Student: What is the starting design, and how does it sit on its target?

The target, a PqqD family protein from Hyphomicrobiaceae: MLHRTVPRQAFGFFTEEMDGESVLFRLGRPKAIHLNETAALIWKLSDGTRSVQDLIDFLKAEYPDAQSDVEVDVERAVADLMRVGALLSTEAKSATP

The starting antibody Fv: VH: QVQLQQSDAELVKPGASVKISCKASGYTFKLPFMHWVKQKPEQGLEWIGYIITGSGVTKYNEKFKGKATLTADKSSSTAYMQLNSLTSEDSAVYFCKMGPKSYWGQGTTLTVSS VL: DIVMTQSQKFMSTSLGNRVSVTCKASQNIRRRVAWFQQKPGQSPKTLIYSAGTRQSGVPDRFTGSGSGTDFTLTINNVQSEDLAEYFCQQYYTFRRTFGGGTKLEIK

In silico complex, binder last:
């Protein structure tokens, strides 16, 4: 389930920030990928310590009047970044032995 | 109940640096955004940037890149803003603010006087 | 950047009157607007968030309305303590932007 996934930045990707806009580059490739504000933040927070559910919960606290929109936006951002190989996935640790 | 307590007013000379603190309490957010805002008479409110205090992630208004540096001490729930190479244009009241409901600190007055 | 415009820089009214402060966003920000009151020598205080939700402790004579691009703060039965400057702010983006402010004078 995507919500249990723990995303982590893949090696060889980096971002540049230009006046509120973020652009993602792949090392050795000329084409840049534009990131909206949510995707850029998800990228910065994806250090392998936070599940997708943690990211959703974090942003829901910031937008209490737009709960369902936040969930969809986070899911889309993570899915898109994984599709291009910029985020790698692991499962959240099981609580049961 | 979120409460933000800022450090005292500063009187400093041009060219110096200053570090303004903002201690937060009463919140339950794991990754709170701490925003910093500058207010000069006649110029209104300017957004300087934010720091997500639990992660150290920052974002700056381009106008303040190189002028302001945002840091945080997670263990003390304290955010800091350092202002460098001070000039009279930096004389203002600086506020921290947190959350979408915008809890504001009391403000820190900075006076840069030659 | 999302530009927040308060076209009324100054307003003057009498005690007991009703006043409306307007704010226009340069793009659709849904209902992600807050209104602040700043009395002379004080820090801003939040009156309204989510376009129309009053912050705890704010008198019910303060109401907010609007969505999309056009937002209004209404003060009913204006009191002497309402002498202040009023700002809107968008929080549709994490980069906050503020209206230029509207100073309310009470005759």
């Amino acid at each position: 389930m995507l919500h249990r996934t723990v995303p982590r930045q893949a090696f060889g990707f980096f971002t540049e920030e230009m006046d509120g806009e973020s652009v993602l580059f792949r090392l050795g490739r000329p084409k840049a990928i534009h990131l909206n504000e949510t995707a850029a933040l998800i990228w910065k927070l994806s250090d392998g310590t936070r599940s997708v559910q943690d990211l959703i919960d974090f942003l829901k606290a910031e937008y209490p009047d737009a709960q369902s929109d936040v969930e969809v936006d986070v899911e889309r951002a993570v899915a898109d970044l994984m599709r291009v190989g910029a985020l790698l996935s692991t499962e959240a640790k099981s609580a049961t032995p | 109940q979120v409460q933000l307590q800022q450090s005292d007013a500063e009187l400093v000379k041009p060219g110096a640096s200053v570090k303004i603190s903002c201690k937060a309490s009463g919140y339950t957010f794991k990754l709170p955004f701490m925003h910093w805002v500058k207010q000069k008479p006649e110029q209104g409110l300017e957004w300087i940037g934010y720091i997500i205090t639990g992660s150290g992630v920052t974002k700056y208004n381009e106008k303040f890149k190189g002028k302001a540096t945002l840091t945080a001490d997670k263990s003390s729930s304290t955010a800091y803003m350092q202002l460098n190479s001070l000039t009279s244009e930096d004389s203002a009241v600086y506020f921290c603010k947190m959350g979408p409901k915008s809890y504001w600190g009391q403000g820190t007055t900075l006076t840069v006087s030659s | 950047d999302i530009v927040m415009t308060q076209s009324q820089k100054f307003m003057s009214t009498s005690l007991g009157n009703r006043v409306s402060v307007t704010c226009k966003a340069s793009q659709n920000i849904r209902r992600r607007v807050a209104w602040f009151q700043q009395k002379p020598g004080q820090s801003p205080k939040t009156l309204i968030y989510s376009a129309g939700t009053r912050q705890s402790g704010v008198p019910d004579r303060f109401t907010g309305s609007g969505s999309g691009t056009d937002f209004t703060l209404t003060i009913n039965n204006v009191q002497s303590e309402d002498l202040a400057e009023y700002f809107c702010q968008q929080y549709y983006t994490f980069r906050r932007t503020f209206g230029g402010g509207t100073k309310l004078e009470i005759k």

Tutor: The structures and outcomes here are model predictions that no measurement has verified. Numbering is sequential along each chain. Heavy L31, F33 and I52 gather around the target's helical F58, the latter two also reaching L41. Light R32, Y91, Y92 and F94 surround target Y63. Heavy K59, light R30 and light R96 form salt bridges with target E17, D69 and E62, respectively.

Student: Heavy P100 rests on target E62 and P64. Light F94 lies against target E37, L41, L59, E62 and Y63, with a backbone hydrogen bond to E37. What does heavy P100L + light F94Y do?

Tutor: Computed binding goes down sharply, and no reliable pose emerges. Leucine may disturb a loop shaped by proline, or tyrosine's hydroxyl may fit poorly; this step cannot separate them.

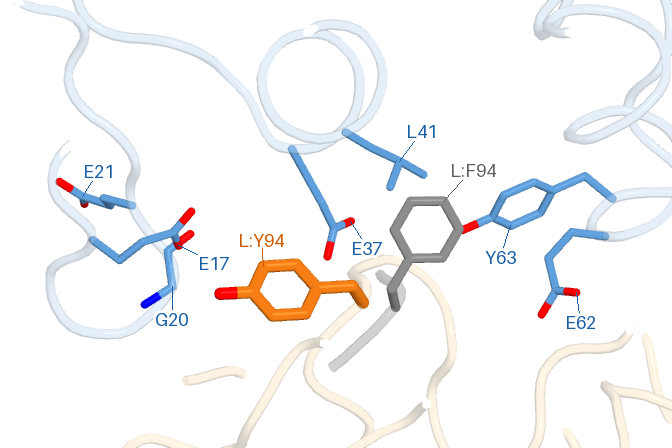
Light F94Y laid onto the earlier pose near target E37, L41, E62 and Y63, with the old side chain gray, the new one orange and target residues blue. Throughout, dashed lines are the polar contacts of just the one model drawn; only those that persist from model to model count as bonds in the text.

Student: Heavy F33, in CDR-H1, contacts target L41, F58 and E62. What about F33Y?

Tutor: The predicted effect is negative, with the pose left uncertain. This largely nonpolar patch may offer the added hydroxyl no suitable partner.

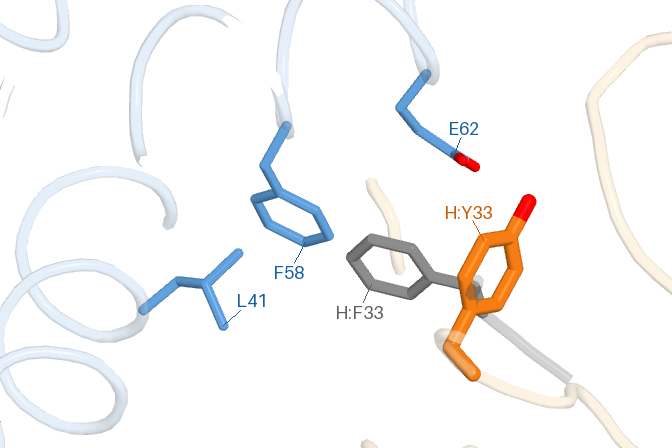
Heavy F33Y laid onto the earlier pose beside target L41, F58 and E62.

Student: Light R95, in CDR-L3, only grazes target E37. How does R95S fare?

Tutor: It ranks about level. Serine also grazes E37, while heavy K59 switches its salt bridge from target E17 to E37. The arginine's charge seems dispensable.

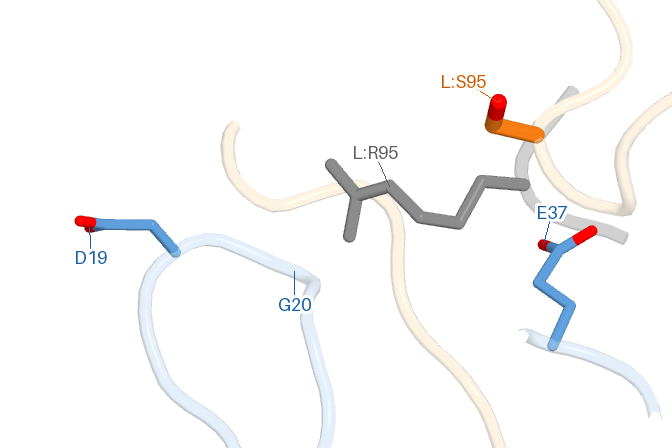
Light R95S with target D19, G20 and E37.

Student: And heavy P100A + light R95P, changing the proline on target E62 and P64 and the arginine skimming E37?

Tutor: The calculation strongly disfavors the pair and cannot place it confidently. Removing one proline and adding another could reshape either CDR3 loop.

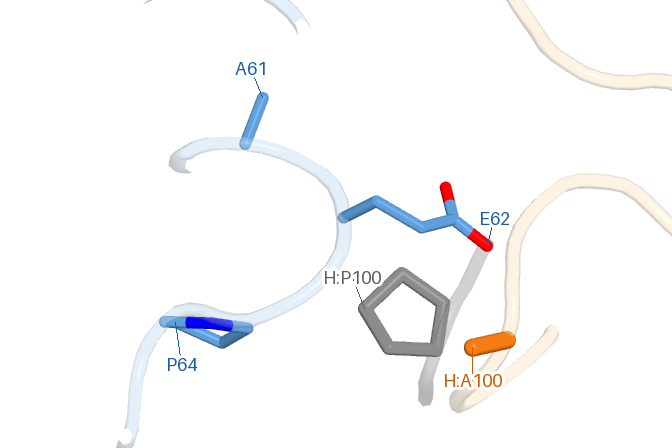
Heavy P100A laid onto the earlier pose near target A61, E62 and P64.

Student: What if heavy F33I replaces the ring on target L41, F58 and E62?

Tutor: Computed binding holds steady. Isoleucine keeps F58 and E62 but loses L41, suggesting that a nonpolar side chain can serve without being aromatic.

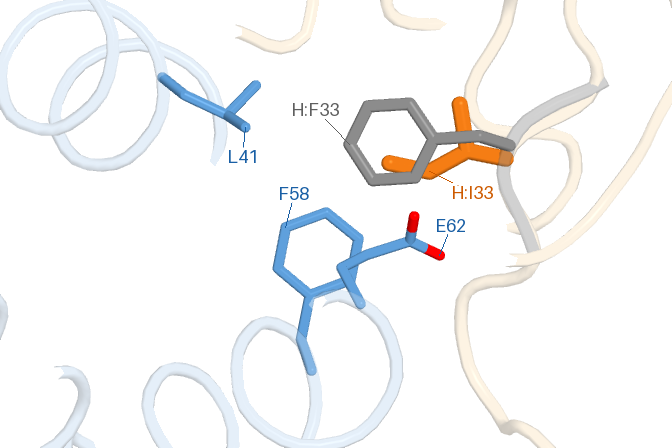
Heavy F33I with target L41, F58 and E62.

Student: Heavy G99, in CDR-H3, has only slight contact with target E62. What happens with G99F?

Tutor: It is predicted to bind far more weakly, without a dependable pose. There may be no room for a ring, or the loop may need glycine's backbone freedom.

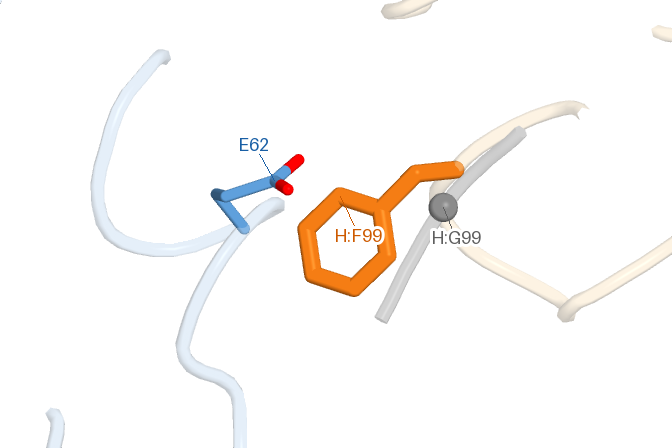
Heavy G99F laid onto the earlier pose beside target E62.

Student: Light R30, in CDR-L1, pairs with target D69, and light R95 brushes E37. What of R30K + R95P?

Tutor: That ranks much lower, and the pose is unresolved. Lysine keeps the charge, so I suspect proline's constraint on CDR-L3, but neither replacement is isolated.

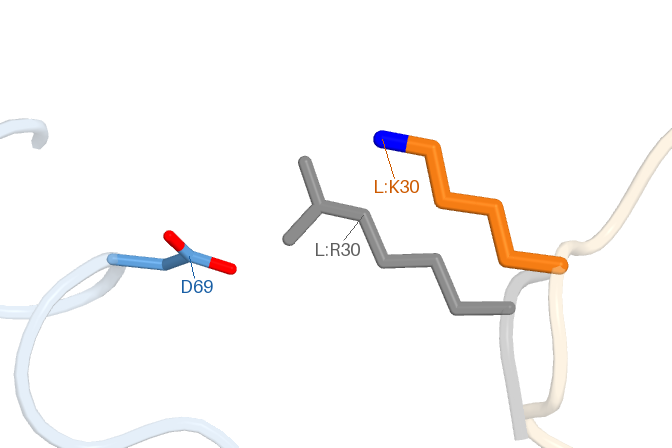
Light R30K laid onto the earlier pose near target D69.

Student: Light T93, in CDR-L3, sits at the fringe of target E37 and Y63. What does T93S do?

Tutor: The predicted effect is positive, and this becomes the incumbent. Serine hydrogen-bonds to E37. Without threonine's methyl group, the hydroxyl may turn more easily toward the carboxylate.

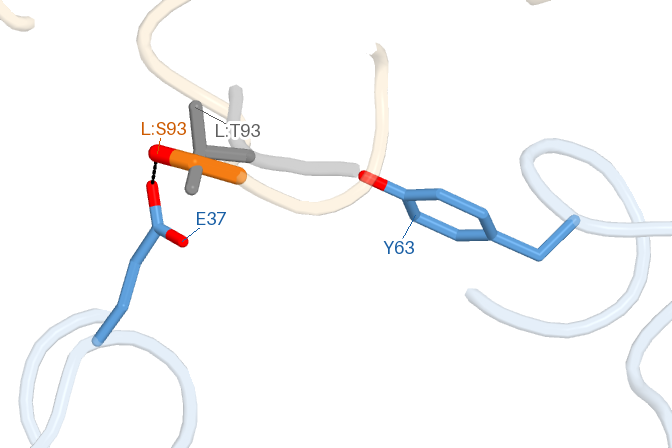
Light T93S with target E37 and Y63.

Student: Heavy K30, in CDR-H1, makes no lasting target contact. How about K30D?

Tutor: Computed binding goes up, so D30 joins light S93 in the incumbent. Aspartate makes no lasting contact either. Elsewhere, heavy H35 hydrogen-bonds to target E62, heavy K101 meets P64 and light Y91 meets D65, while light R95 loses a backbone bond to E37. The effect looks indirect, perhaps through charge or loop positioning.

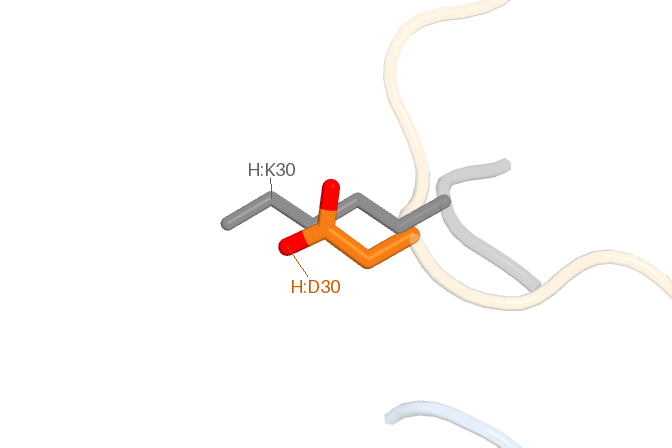
Heavy K30D, with no target residue close enough to draw.

Student: Heavy F33 now touches target L59 as well as L41, F58 and E62, and heavy P100 still covers E62 and P64. What about F33Y + P100A?

Tutor: It is heavily disfavored, with no trustworthy pose. Tyrosine already ranks lower by itself, so alanine's share is unclear.

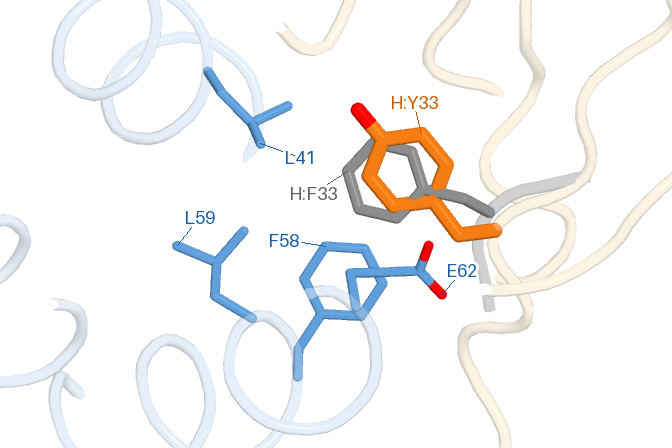
Heavy F33Y with target L41, F58, L59 and E62.

Student: Heavy F29 currently has no steady contact, while heavy F33 occupies that same patch. How does F29K + F33H do?

Tutor: It is predicted to bind much more weakly. K29 finds no stable partner, and H33 retains only target F58 and E62. Light F94 gains contact with E62, but hydrogen bonds vanish from heavy H35 to E62 and from light Y91 to Y63 and D65. Isoleucine tolerates losing L41, so histidine's polarity may be the trouble, though lysine could contribute.

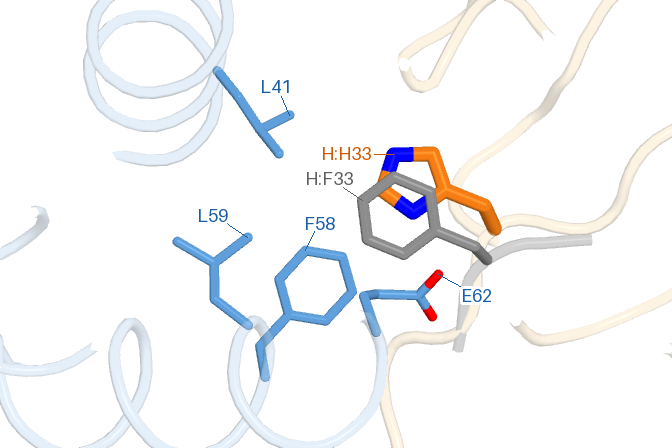
Heavy F33H with target L41, F58, L59 and E62.

Student: Heavy P32, in CDR-H1, just brushes target F58. What does P32Y bring?

Tutor: The predicted effect is neutral. Tyrosine settles against target A61 and heavy K59 bonds to the backbone of G20, but heavy L31 leaves R50 and F58. Gains and losses may cancel.

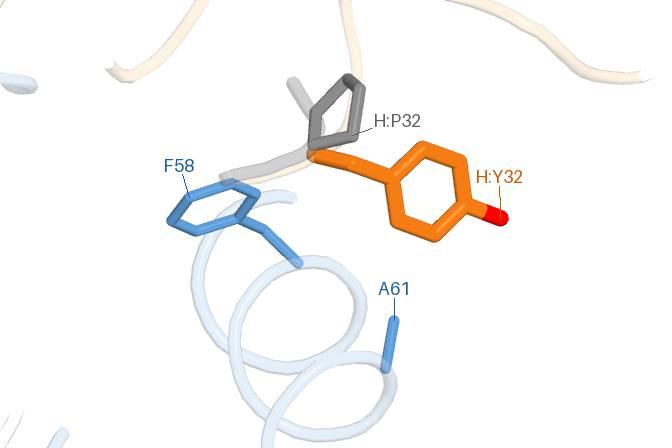
Heavy P32Y with target F58 and A61.

Student: And heavy D30E, where aspartate has no regular target partner?

Tutor: The rank is essentially unchanged. Glutamate has none either, consistent with charge mattering more than length here.

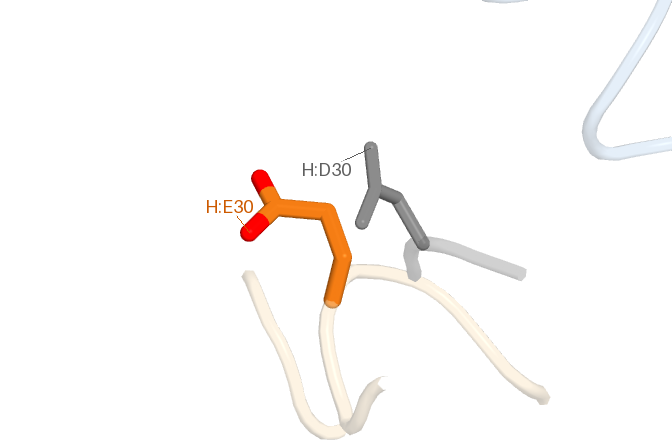
Heavy D30E, with no target residue within drawing range.

Student: Heavy L31 leans on target R50 and F58. What happens with L31M?

Tutor: Computed binding stays about the same. Methionine holds neither contact steadily, and light Y91 stops packing against target D65, so these contacts may contribute little.

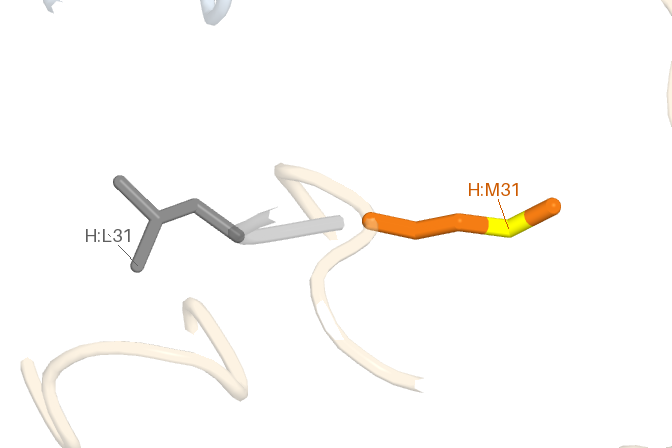
Heavy L31M, with the old binder laid onto the new pose and no target residue close enough to draw.

Student: What does heavy F33Y alone do in this incumbent, where phenylalanine contacts target L41, F58, L59 and E62?

Tutor: Its predicted effect is strongly negative, and the pose is again uncertain. The replacements carried so far apparently do nothing to accommodate the hydroxyl.

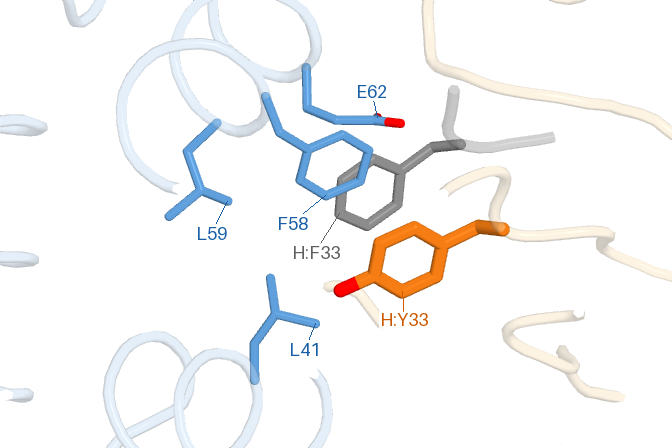
Heavy F33Y among target L41, F58, L59 and E62.

Student: With heavy F33 on that patch and light S93 bonded to target E37, how does heavy F33W + light S93R fare?

Tutor: It ranks alongside the incumbent. Tryptophan keeps phenylalanine's contacts, arginine lies against E37 without the hydrogen bond, and light Y91 loses its packing on target D65. Bulk alone seems an unlikely explanation for tyrosine's penalty, although these replacements could offset each other.

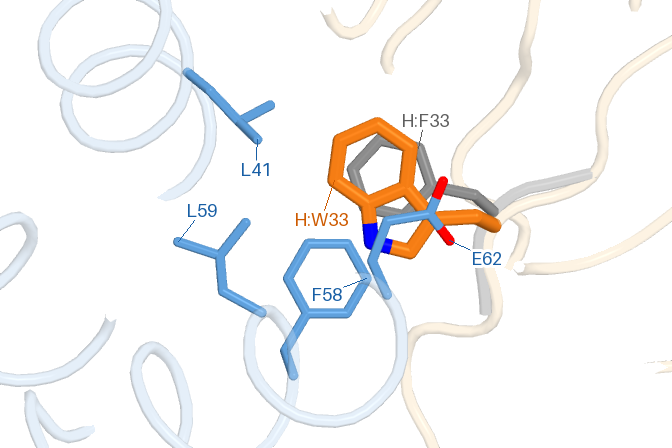
Heavy F33W with target L41, F58, L59 and E62.

Student: Light F94 now packs against target E37, L41, L59 and Y63, and its backbone bonds to E37. What about F94N?

Tutor: The calculation shows no clear preference. Asparagine keeps only the E37 contacts, including the backbone bond. Light S50 and Y91 bond to the backbone of target P64, giving up S50's packing on D65 and Y91's bonds to Y63 and D65, while light R30 gains a salt bridge with D73. That rearrangement may compensate for the missing ring.

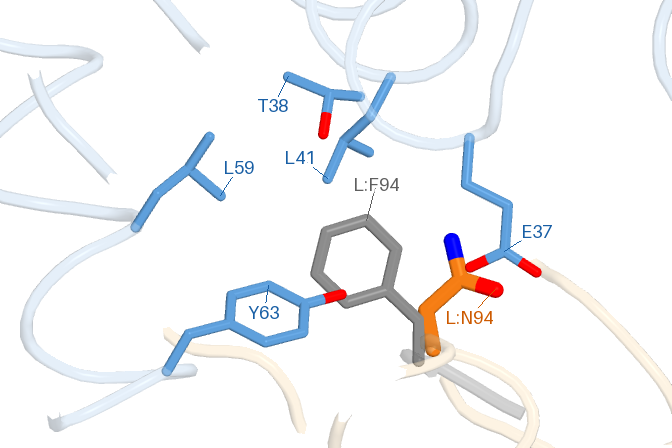
Light F94N with target E37, T38, L41, L59 and Y63.

Student: Heavy F29 lacks a steady contact, and heavy P32 grazes target F58. What does F29K + P32Y do?

Tutor: The pair is predicted to bind more tightly and becomes the incumbent. K29 only skims target A61, and Y32 only skims F58. Heavy G54 gains a backbone hydrogen bond to target R50, while heavy H35 and light Y91 lose bonds to E62 and D65, and heavy K101 leaves P64. CDR-H1 may settle differently, but the contacts do not clearly explain the gain. P32Y alone is neutral, so lysine or the combination may be responsible.

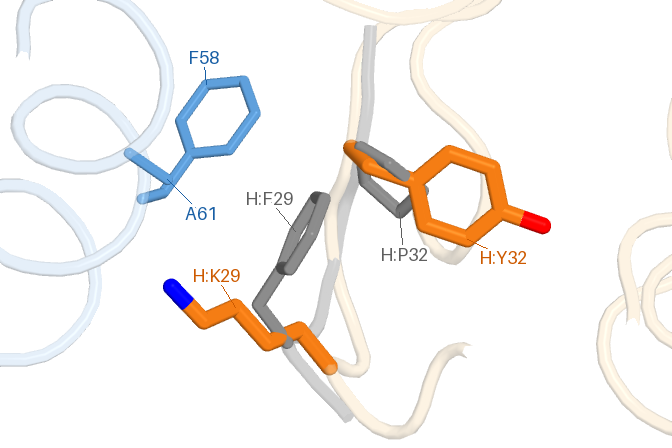
Heavy F29K + P32Y with target F58 and A61.

Student: Which design ranks highest overall?

Tutor: This one, carrying heavy F29K + K30D + P32Y and light T93S. It ranks far above the start, with a confidently modelled interface.

Its sequence: VH: QVQLQQSDAELVKPGASVKISCKASGYTKDLYFMHWVKQKPEQGLEWIGYIITGSGVTKYNEKFKGKATLTADKSSSTAYMQLNSLTSEDSAVYFCKMGPKSYWGQGTTLTVSS VL: DIVMTQSQKFMSTSLGNRVSVTCKASQNIRRRVAWFQQKPGQSPKTLIYSAGTRQSGVPDRFTGSGSGTDFTLTINNVQSEDLAEYFCQQYYSFRRTFGGGTKLEIK

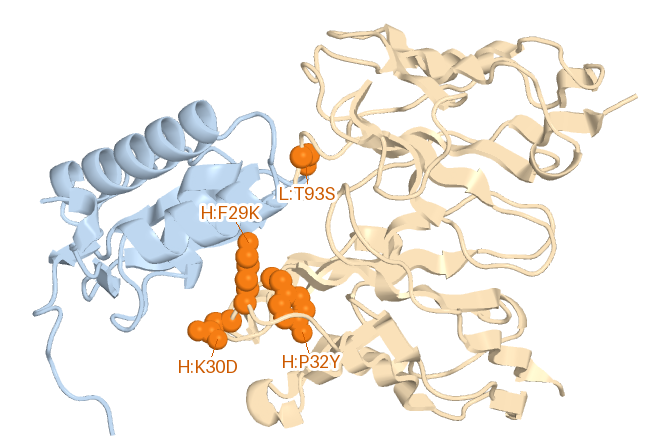
The final complex, with the target pale blue, the binder pale orange and side chains that differ from the start as orange spheres.

Student: What does this target want from a binder?

Tutor: The predictions favor nonpolar cover for target L41, L45 and F58, supplied by heavy F33, I52 and V57. Heavy 33 accepts isoleucine, and tryptophan in the pairing tried. Target Y63 takes backbone hydrogen bonds from light Y91 and Y92, and E37 is well served by serine at light 93 and the backbone of light 94, whose ring is replaceable. Positive side chains at heavy 59, light 30 and light 96 meet target E17, D69 and E62. Away from close contact, the calculation prefers an acidic residue at heavy 30, and heavy K29 together with Y32.

It disfavors tyrosine at heavy 33 and phenylalanine at heavy 99. Histidine at heavy 33, proline at light 95 and replacing heavy P100 also look best avoided, though that evidence comes only from paired replacements.